# A minibinder against a DUF1330 domain-containing protein

The target was a DUF1330 domain-containing protein from Pseudomonadota.

Target sequence: MKAYMIVRCVIHDRKKFVNGYGIEAAKLVKKFGGRYLIRAPGAIALEGIEATNNSVVISEWPSKARALEFWNSDEYQKVKKLREGISECKVIVIESEDISSGAKDE

Starting binder sequence: MEELEEIEEALEKLRDLKEKIQRSPRTTSKKTLERWVNKVANSLGKKYKKRAKDMFKSYTKNVEPDQIHFVIHSAVDDLIEELEEEKEELQ

Folding the sequences together gives this model.
């Protein structure tokens, strides 16, 4: 069952975030078997108390265990420090079947 | 004011550039992306041209081809955000 890691970041120093954290994190996502589905700035807040113009990342993983292996790895934890102090990120992971590809035989 | 009009014109061109990059394939070459951002930077007028070129060069230095689309997209967005803040200060 595939898993999806969903990230919303407020970025205070975009160059350091992109050229430091972003580039290195992408290498590790690929190394650990993930792939990006969404990687974009400019989220519009429609409801709730949200910072305007969040950056949103959605990555796909073979399983929740694989996503957590990436998240908990020594390599990622070192890379994660590159975004500390220059961003505030909210990160969740969920495991679910993709309903768009599900059987429609009912 | 002339300053407000100049910044709005620059923002319009940069927003169009951002959308063009956003709609382009992730595999778009560095050469092509640089051509697009340089063409727009040259069109921004004397006040913003050097600033835009310096920002785009600074972001893309030593960036590998598989990251360049993301990096250039981010650089254009950064410049837009800086100019939006300056526009607010004029108002």
């Amino acid at each position: 069952m595939k898993a999806y890691m969903i990230v919303r970041c407020v970025i205070h120093d975009r160059k350091k975030f992109v050229n430091g954290y972003g580039i290195e994190a992408a290498k590790l996502v690929k190394k650990f078997g993930g792939r990006y589905l969404i990687r974009a700035p400019g989220a519009i807040a429609l409801e709730g108390i949200e910072a305007t113009n969040n950056s949103v990342v959605i990555s796909e993983w073979p399983s929740k265990a694989r996503a957590l292996e990436f998240w908990n790895s020594d390599e990622y934890q070192k890379v994660k420090k590159l975004r500390e102090g220059i961003s505030e990120c909210k990160v969740i992971v969920i495991e679910s079947e993709d309903i768009s590809s599900g059987a429609k035989d009912e | 004011m002339e300053e407000l009009e100049e910044i709005e014109e620059a923002l319009e061109k940069l927003r169009d550039l951002k959308e063009k990059i956003q709609r382009s394939p992730r595999t778009t070459s560095k050469k092509t992306l640089e051509r697009w951002v340089n063409k727009v930077a040259n069109s921004l007028g004397k006040k913003y041209k050097k600033r835009a070129k310096d920002m785009f060069k600074s972001y893309t230095k030593n960036v590998e081809p598989d990251q360049i689309h993301f990096v250039i997209h981010s650089a254009v967005d950064d410049l837009i955000e800086e100019l939006e803040e300056e526009k607010e200060e004029l108002q």

All structures and binding outcomes described here were predicted by computer, and none was measured.

## Helix 4 and the target's R14 and P41

The first variant combined the binder mutations V63Y, F70L and D77F, and was expected to be a much weaker binder than the starting design. Originally, loop residue V63 had only grazed target N19 and I23. On helix 4, F70 had rested against target V18 and R39, while D77 had formed a salt bridge with target R14 and touched target P41. The variant could not be placed reliably on the target, and no single mutation could be blamed. The starting design remained the reference, meaning the best design so far and the basis for the next variant.

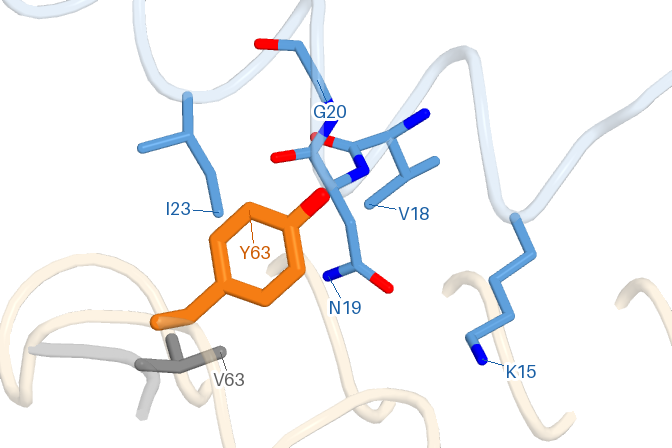
V63Y overlaid on the reference pose near target V18, N19 and I23, with the old side chain gray, the new one orange and target residues blue. Only one of the repeated predictions is pictured each time, with dashes for its possible hydrogen bonds; the text counts only contacts that most of the models share.

D77Q alone was expected to give a stronger binder. Glutamine kept the contact with target P41 but gave up the salt bridge to target R14, and the binder's E81 lost a hydrogen bond to target N53. These losses did not explain the gain. One possibility is that a neutral but still polar side chain eased the crowding of negative charge beside the binder's D78 and E81. D77Q was carried into the new reference.

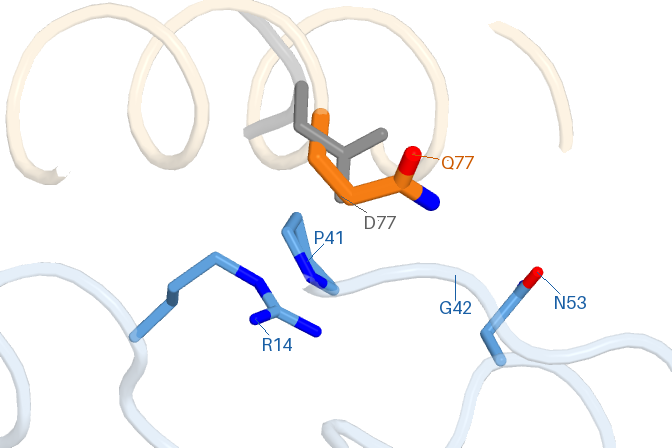
D77Q with target R14, P41, G42 and N53.

With E84W, farther along helix 4, the design was expected to be a far weaker binder. E84 had only brushed target N53, and the tryptophan found no lasting partner. The binder shifted its pose: F70 reached target I23 and Q77 hydrogen-bonded to the backbone of target R39, but Q67 lost its hydrogen bond to that arginine and H73 left target P41. A bulky residue at the edge thus appeared able to disturb distant contacts. The mutation was dropped.

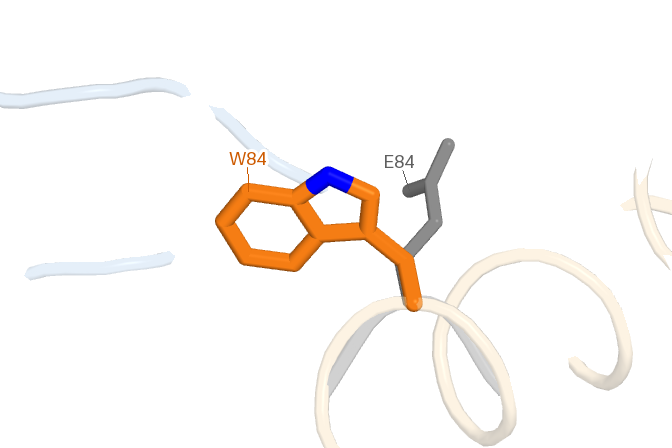
E84W, with the old binder overlaid on the new pose and no target residue near enough to draw.

## Helix 3 and the target's K15

The combination of R26L, S58N and Y59E was expected to make a much weaker binder. Loop position 26 lost its faint contact with target R39, and position 58 lost its hydrogen bond to target K15. Y59 had lain against target K15 and V18 and made hydrogen bonds with target K15 and N19, whereas glutamate merely touched K15. On helix 4, S74 moved from target V18 to target R14, and D78 gained a salt bridge with that arginine. The thinner contact along helix 3 was a plausible cause, and the reference was kept.

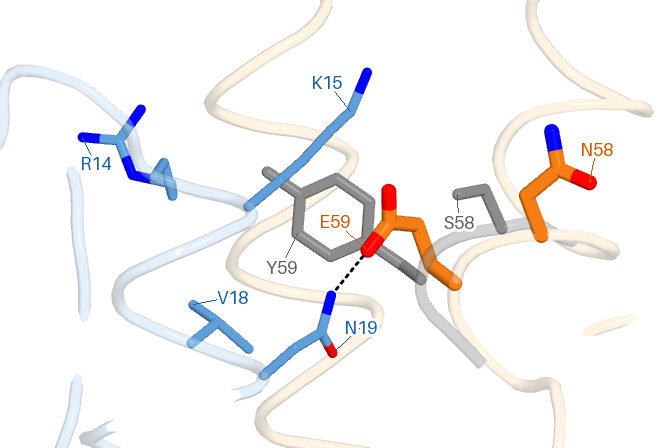
Y59E and S58N with target R14, K15, V18 and N19.

S58Y by itself was also expected to yield a far weaker binder. The small serine had hydrogen-bonded to target K15, but with tyrosine there was no dependable model of the complex. The ring may have been too large for the space beside that lysine, although no contacts were available to confirm it. Serine was retained.

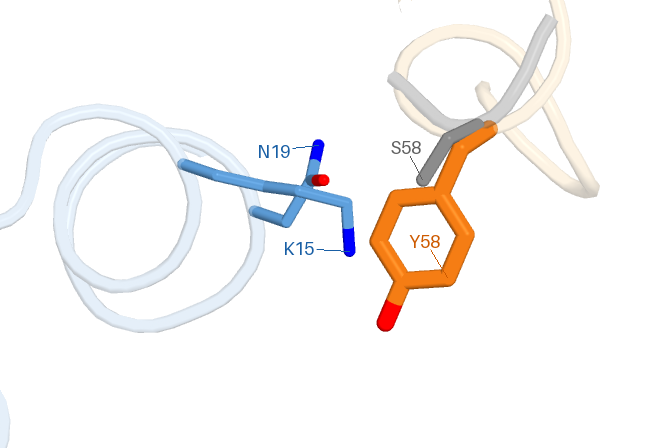
S58Y overlaid on the reference pose beside target K15 and N19.

## The surface around the target's R14 and V18

The E81W variant was expected to be a weaker binder. On helix 4, E81 had paired with the charge of target R14 and touched target N53. Tryptophan spread over target R14, P41, G42 and N53 but could not form the salt bridge. Elsewhere, Q67 and F70 gained contacts with target K27 and I23, respectively, and H73 replaced Q67 as a hydrogen-bond partner of target R39. Y59 lost its hydrogen bond to the backbone of target K15, and F70 left target V18. The wider coverage apparently did not repay these losses, and E81W was set aside.

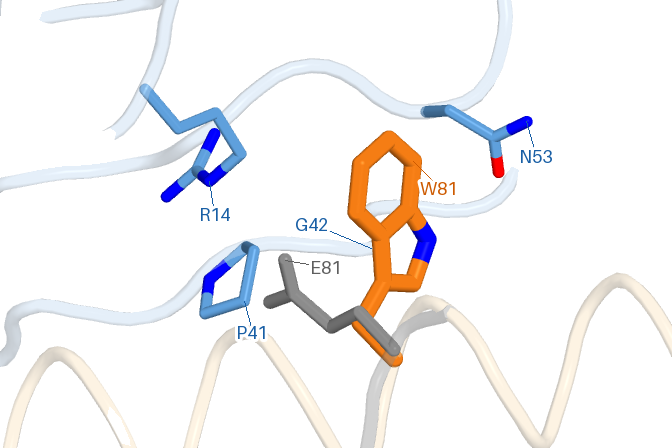
E81W with target R14, P41, G42 and N53, the old binder overlaid on the new pose.

F70Y, E81D and E85K together were expected to produce a stronger binder. Y70 lay against target V18, G22 and R39, just as phenylalanine had. The shorter D81 preserved the salt bridge with target R14 while letting go of target N53, and position 85 had no stable target contact before or after. The contacts offered no clear reason for the gain, nor could it be assigned to one mutation. All three joined D77Q in the reference.

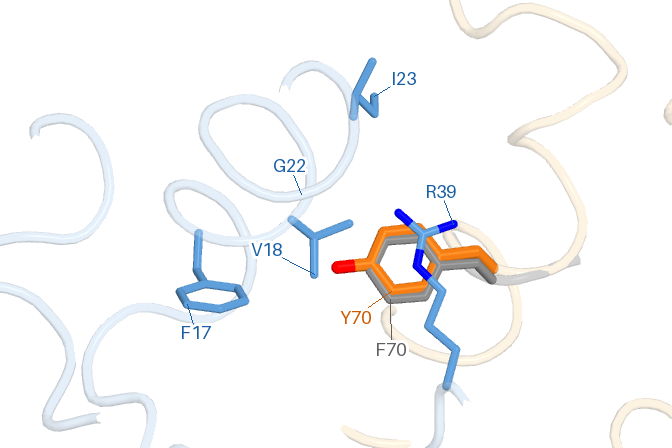
F70Y with target F17, V18, G22, I23 and R39.

A variant carrying S74Y, Q77V and D78M was expected to be a much weaker binder. In the reference, these helix 4 positions had touched target V18, P41 and R14, respectively. Afterward, the binder's placement was too uncertain to read contacts from. Making this polar stretch more hydrophobic may have suited the nearby arginine poorly, but the individual effects could not be separated. None of the mutations was kept.

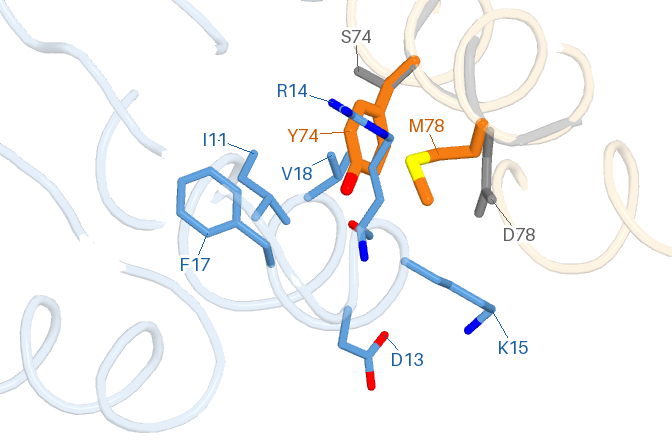
S74Y and D78M overlaid on the reference pose near target R14, K15, F17 and V18.

Y59E, Y70F and D78E were likewise expected to give a far weaker binder, and were discarded. Y59 had covered target R14, K15 and V18, Y70 had met target V18, G22 and R39, and D78 had leaned on target R14. No trustworthy pose emerged for the variant. Because phenylalanine at position 70 had made the same contacts in earlier references, suspicion fell more on the new glutamates, though neither was tested alone here.

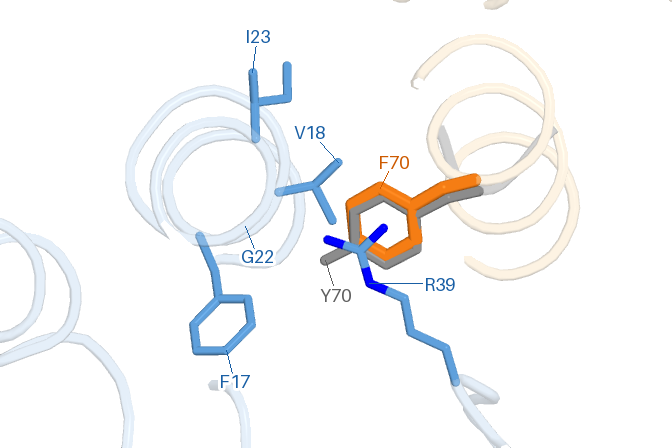
Y70F beside target F17, V18, G22, I23 and R39.

The single mutation S74N was expected to make the design a stronger binder. Serine had touched only target V18. Asparagine kept that contact, extended to target R14 and P41, and hydrogen-bonded to the arginine. Its slightly longer side chain probably filled the space between the target's helix and strand while offering an amide oxygen to the arginine's hydrogen-bond donors. The reference now carried F70Y, S74N, D77Q, E81D and E85K.

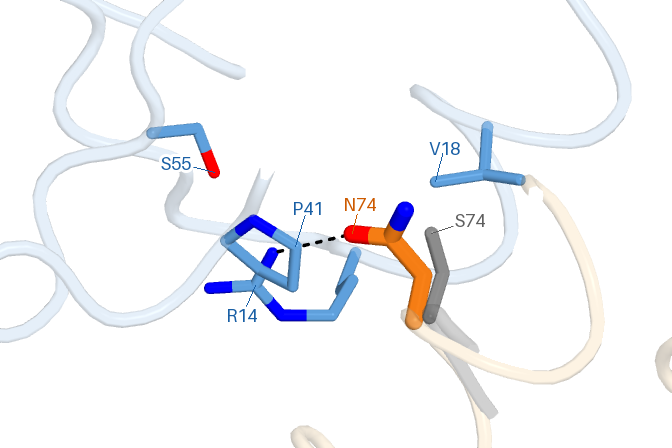
S74N with target R14, V18, P41 and S55.

## The rim and center of the interface

After R51M on helix 3, the design was expected to be about as strong a binder as the reference. Neither arginine nor methionine engaged the target steadily, which probably explained why the lost charge mattered little. The binder's R26 settled against target R39 and its Q77 reached target R14, without evident benefit. R51 stayed.

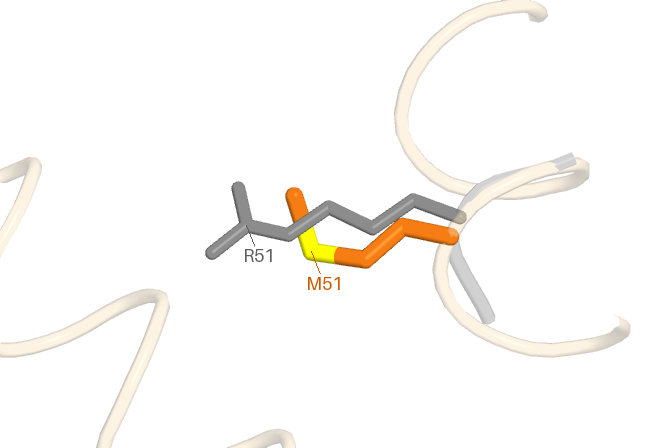
R51M, with no target residue close enough to be shown.

K18A, R26K and D81E in combination were expected to make neither a stronger nor a weaker binder. K18, on helix 1, had skimmed target P41 and G42, and R26 had skimmed target R39; their replacements made no lasting contact. E81 held the salt bridge with target R14 and regained target N53, while Q77 also touched target R14. Either acidic residue therefore seemed workable at position 81. The reference did not change.

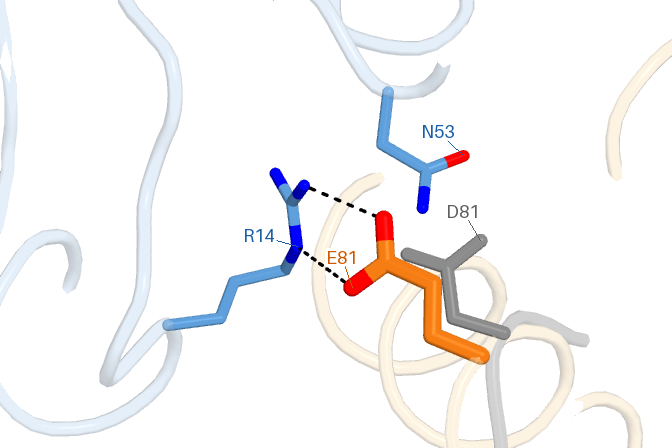
D81E with target R14 and N53.

The variant with Y59F, V71I and N74Y was expected to be a weaker binder. F59 still covered target R14, K15 and V18 and kept its main-chain hydrogen bond to target N19, but without a hydroxyl it lost the bond to the backbone of target K15. I71 added target N19 to the valine's contacts with target V18 and I23. Y74 gave up the hydrogen bond to target R14 while extending to target R39, A40 and S55, hydrogen-bonding to that serine and to the alanine's backbone.

Elsewhere, S58 gained a hydrogen bond to target K15, Q77 touched target G42 and D78 formed a salt bridge with target R14, but Q67 lost its hydrogen bond to target R39. The lost hydrogen bonds may have been worth more than all the additions, though the responsible mutation could not be identified. The variant was not adopted.

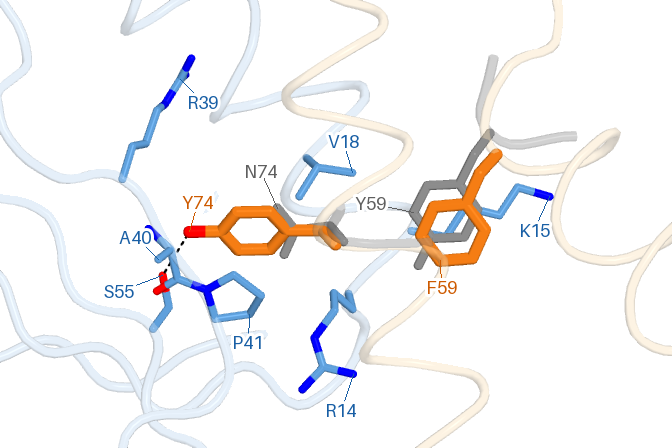
N74Y and Y59F with target R14, K15, V18, R39, A40, P41 and S55.

N62G was expected to leave the binder about equally strong. This loop position had no persistent contact with the target as either asparagine or glycine, and any added flexibility appeared to matter little. The reference kept N62.

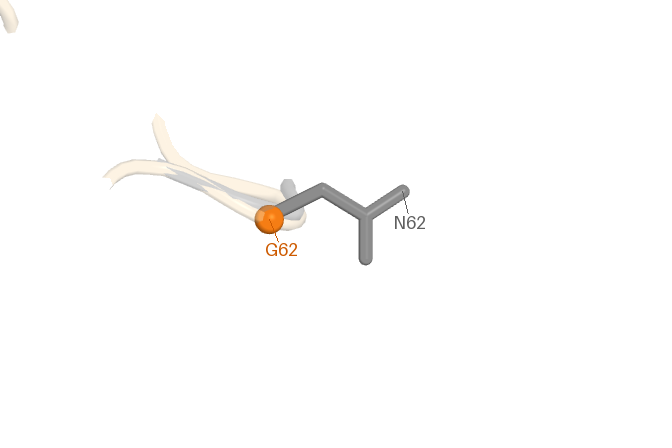
N62G, with no target residue within drawing distance.

Tested alone, K18A was expected to give a binder of much the same strength. Shortening the lysine removed only its glancing contact with target P41 and G42, suggesting that this side chain contributed little to the interface. The mutation was not carried forward.

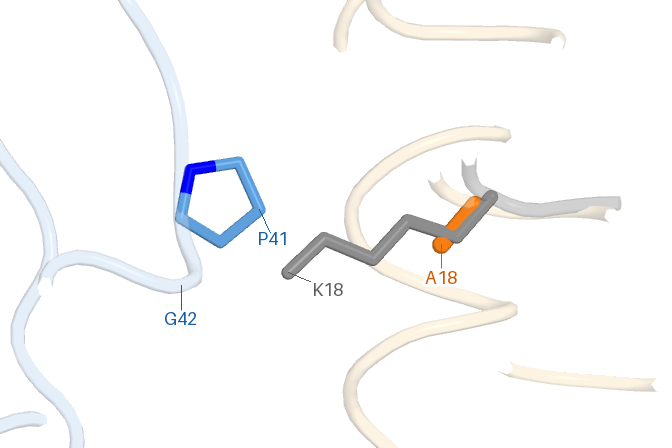
K18A beside target P41 and G42.

With K18E, Y70V and Q77L, a far weaker binder was expected. The complex could not be modelled with confidence, so the fate of the old contacts was unknown. K18 had been marginal, whereas Y70 had covered target V18, G22 and R39, and Q77 had rested on target P41. Valine was probably too small to replace the ring, but the charge reversal or the leucine could also have contributed. The reference stood.

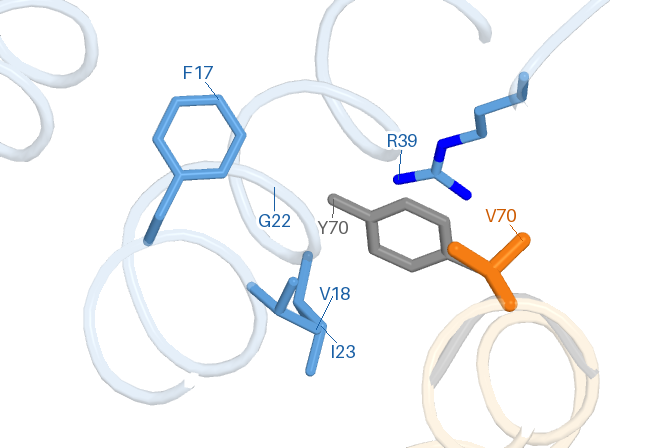
Y70V overlaid on the reference pose near target F17, V18, G22, I23 and R39.

Y59E on its own was expected to make a much weaker binder. Tyrosine had lain across target R14, K15 and V18, with hydrogen bonds to the backbone of target K15 and, through its own backbone, to target N19. Glutamate made only a hydrogen bond to target N19. Although Q77 gained contact with target R14, Q67 came away from target I23 and V71 from target V18. A charged, flexible side chain apparently could not replace a ring that covered nonpolar surface and helped seat its neighbors. Y59E was rejected, and it could have accounted for much of the decline in the earlier variants that contained it.

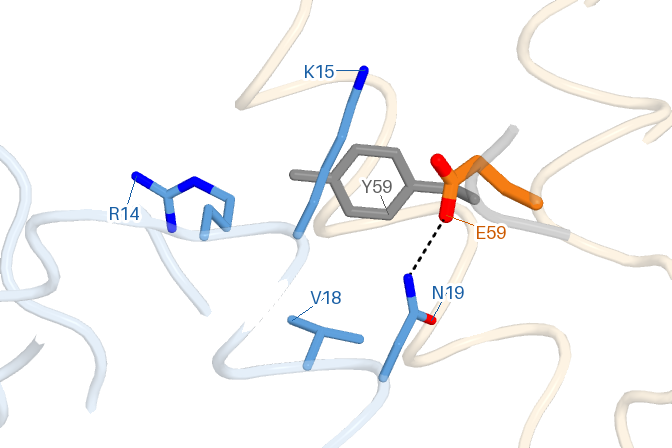
Y59E with target R14, K15, V18 and N19.

The charge reversal R26E was expected to result in a binder comparable to the reference. Like arginine, glutamate only grazed target R39, perhaps too loosely for the opposite charges to help. The binder's V63 gained contact with target I23, and its Q67 hydrogen-bonded to that residue's backbone, with no clear net effect. R26 was retained.

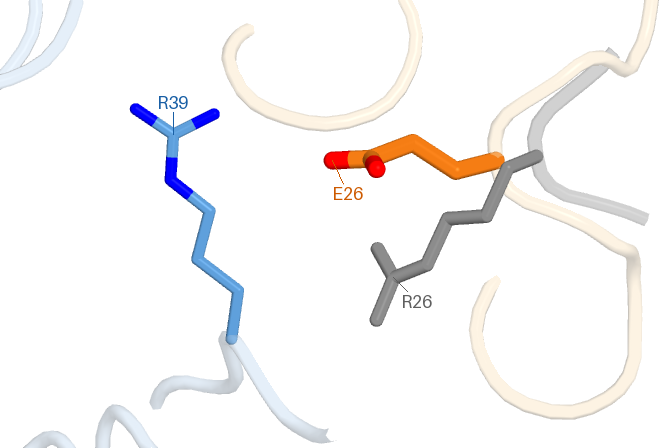
R26E beside target R39.

## The whole interface

The best design overall carried F70Y, S74N, D77Q, E81D and E85K, all on helix 4. It was expected to be a much stronger binder than the starting design, and its interface was predicted with confidence.

Final binder sequence: MEELEEIEEALEKLRDLKEKIQRSPRTTSKKTLERWVNKVANSLGKKYKKRAKDMFKSYTKNVEPDQIHYVIHNAVQDLIDELEKEKEELQ

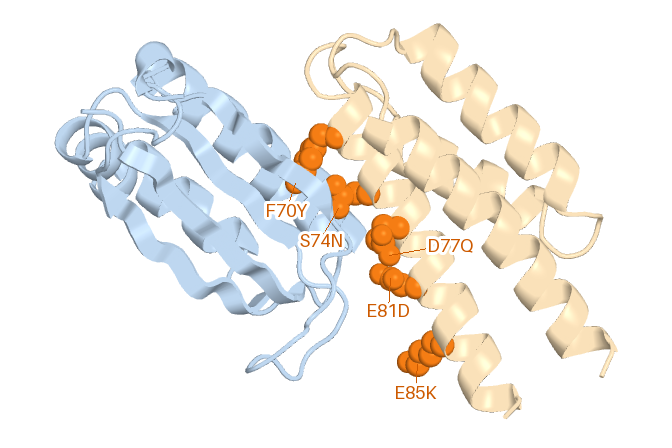
The whole final complex, with the target pale blue, the binder pale orange and the side chains that differ from the start as orange spheres.

The predictions favored a binder that surrounded target V18 with aromatic and nonpolar side chains. Tyrosine at position 59 had the clearest support, combining a ring against target R14, K15 and V18 with a hydrogen bond to the target's backbone. An aromatic residue at 70 and valine at 71 completed this patch, flanked by Q67 on target I23 and R39 and by H73 on target P41.

Around target R14 and P41, the predictions favored modestly sized polar residues: asparagine at 74, neutral glutamine at 77 and an acid at 81 for the salt bridge. Aspartate remained at 78, although it was never varied alone. Binder positions 18, 26, 51 and 62 tolerated the single mutations tried but offered no gain.

The changes to avoid were glutamate at 59 and large aromatic residues at 58, 81 or 84. Aliphatic residues at 70, tyrosine at 74 and hydrophobic residues at 77 also fared poorly, but were seen only alongside other mutations. Variants that added contacts while giving up the hydrogen bonds of the binder's Y59 and Q67 were predicted to bind more weakly.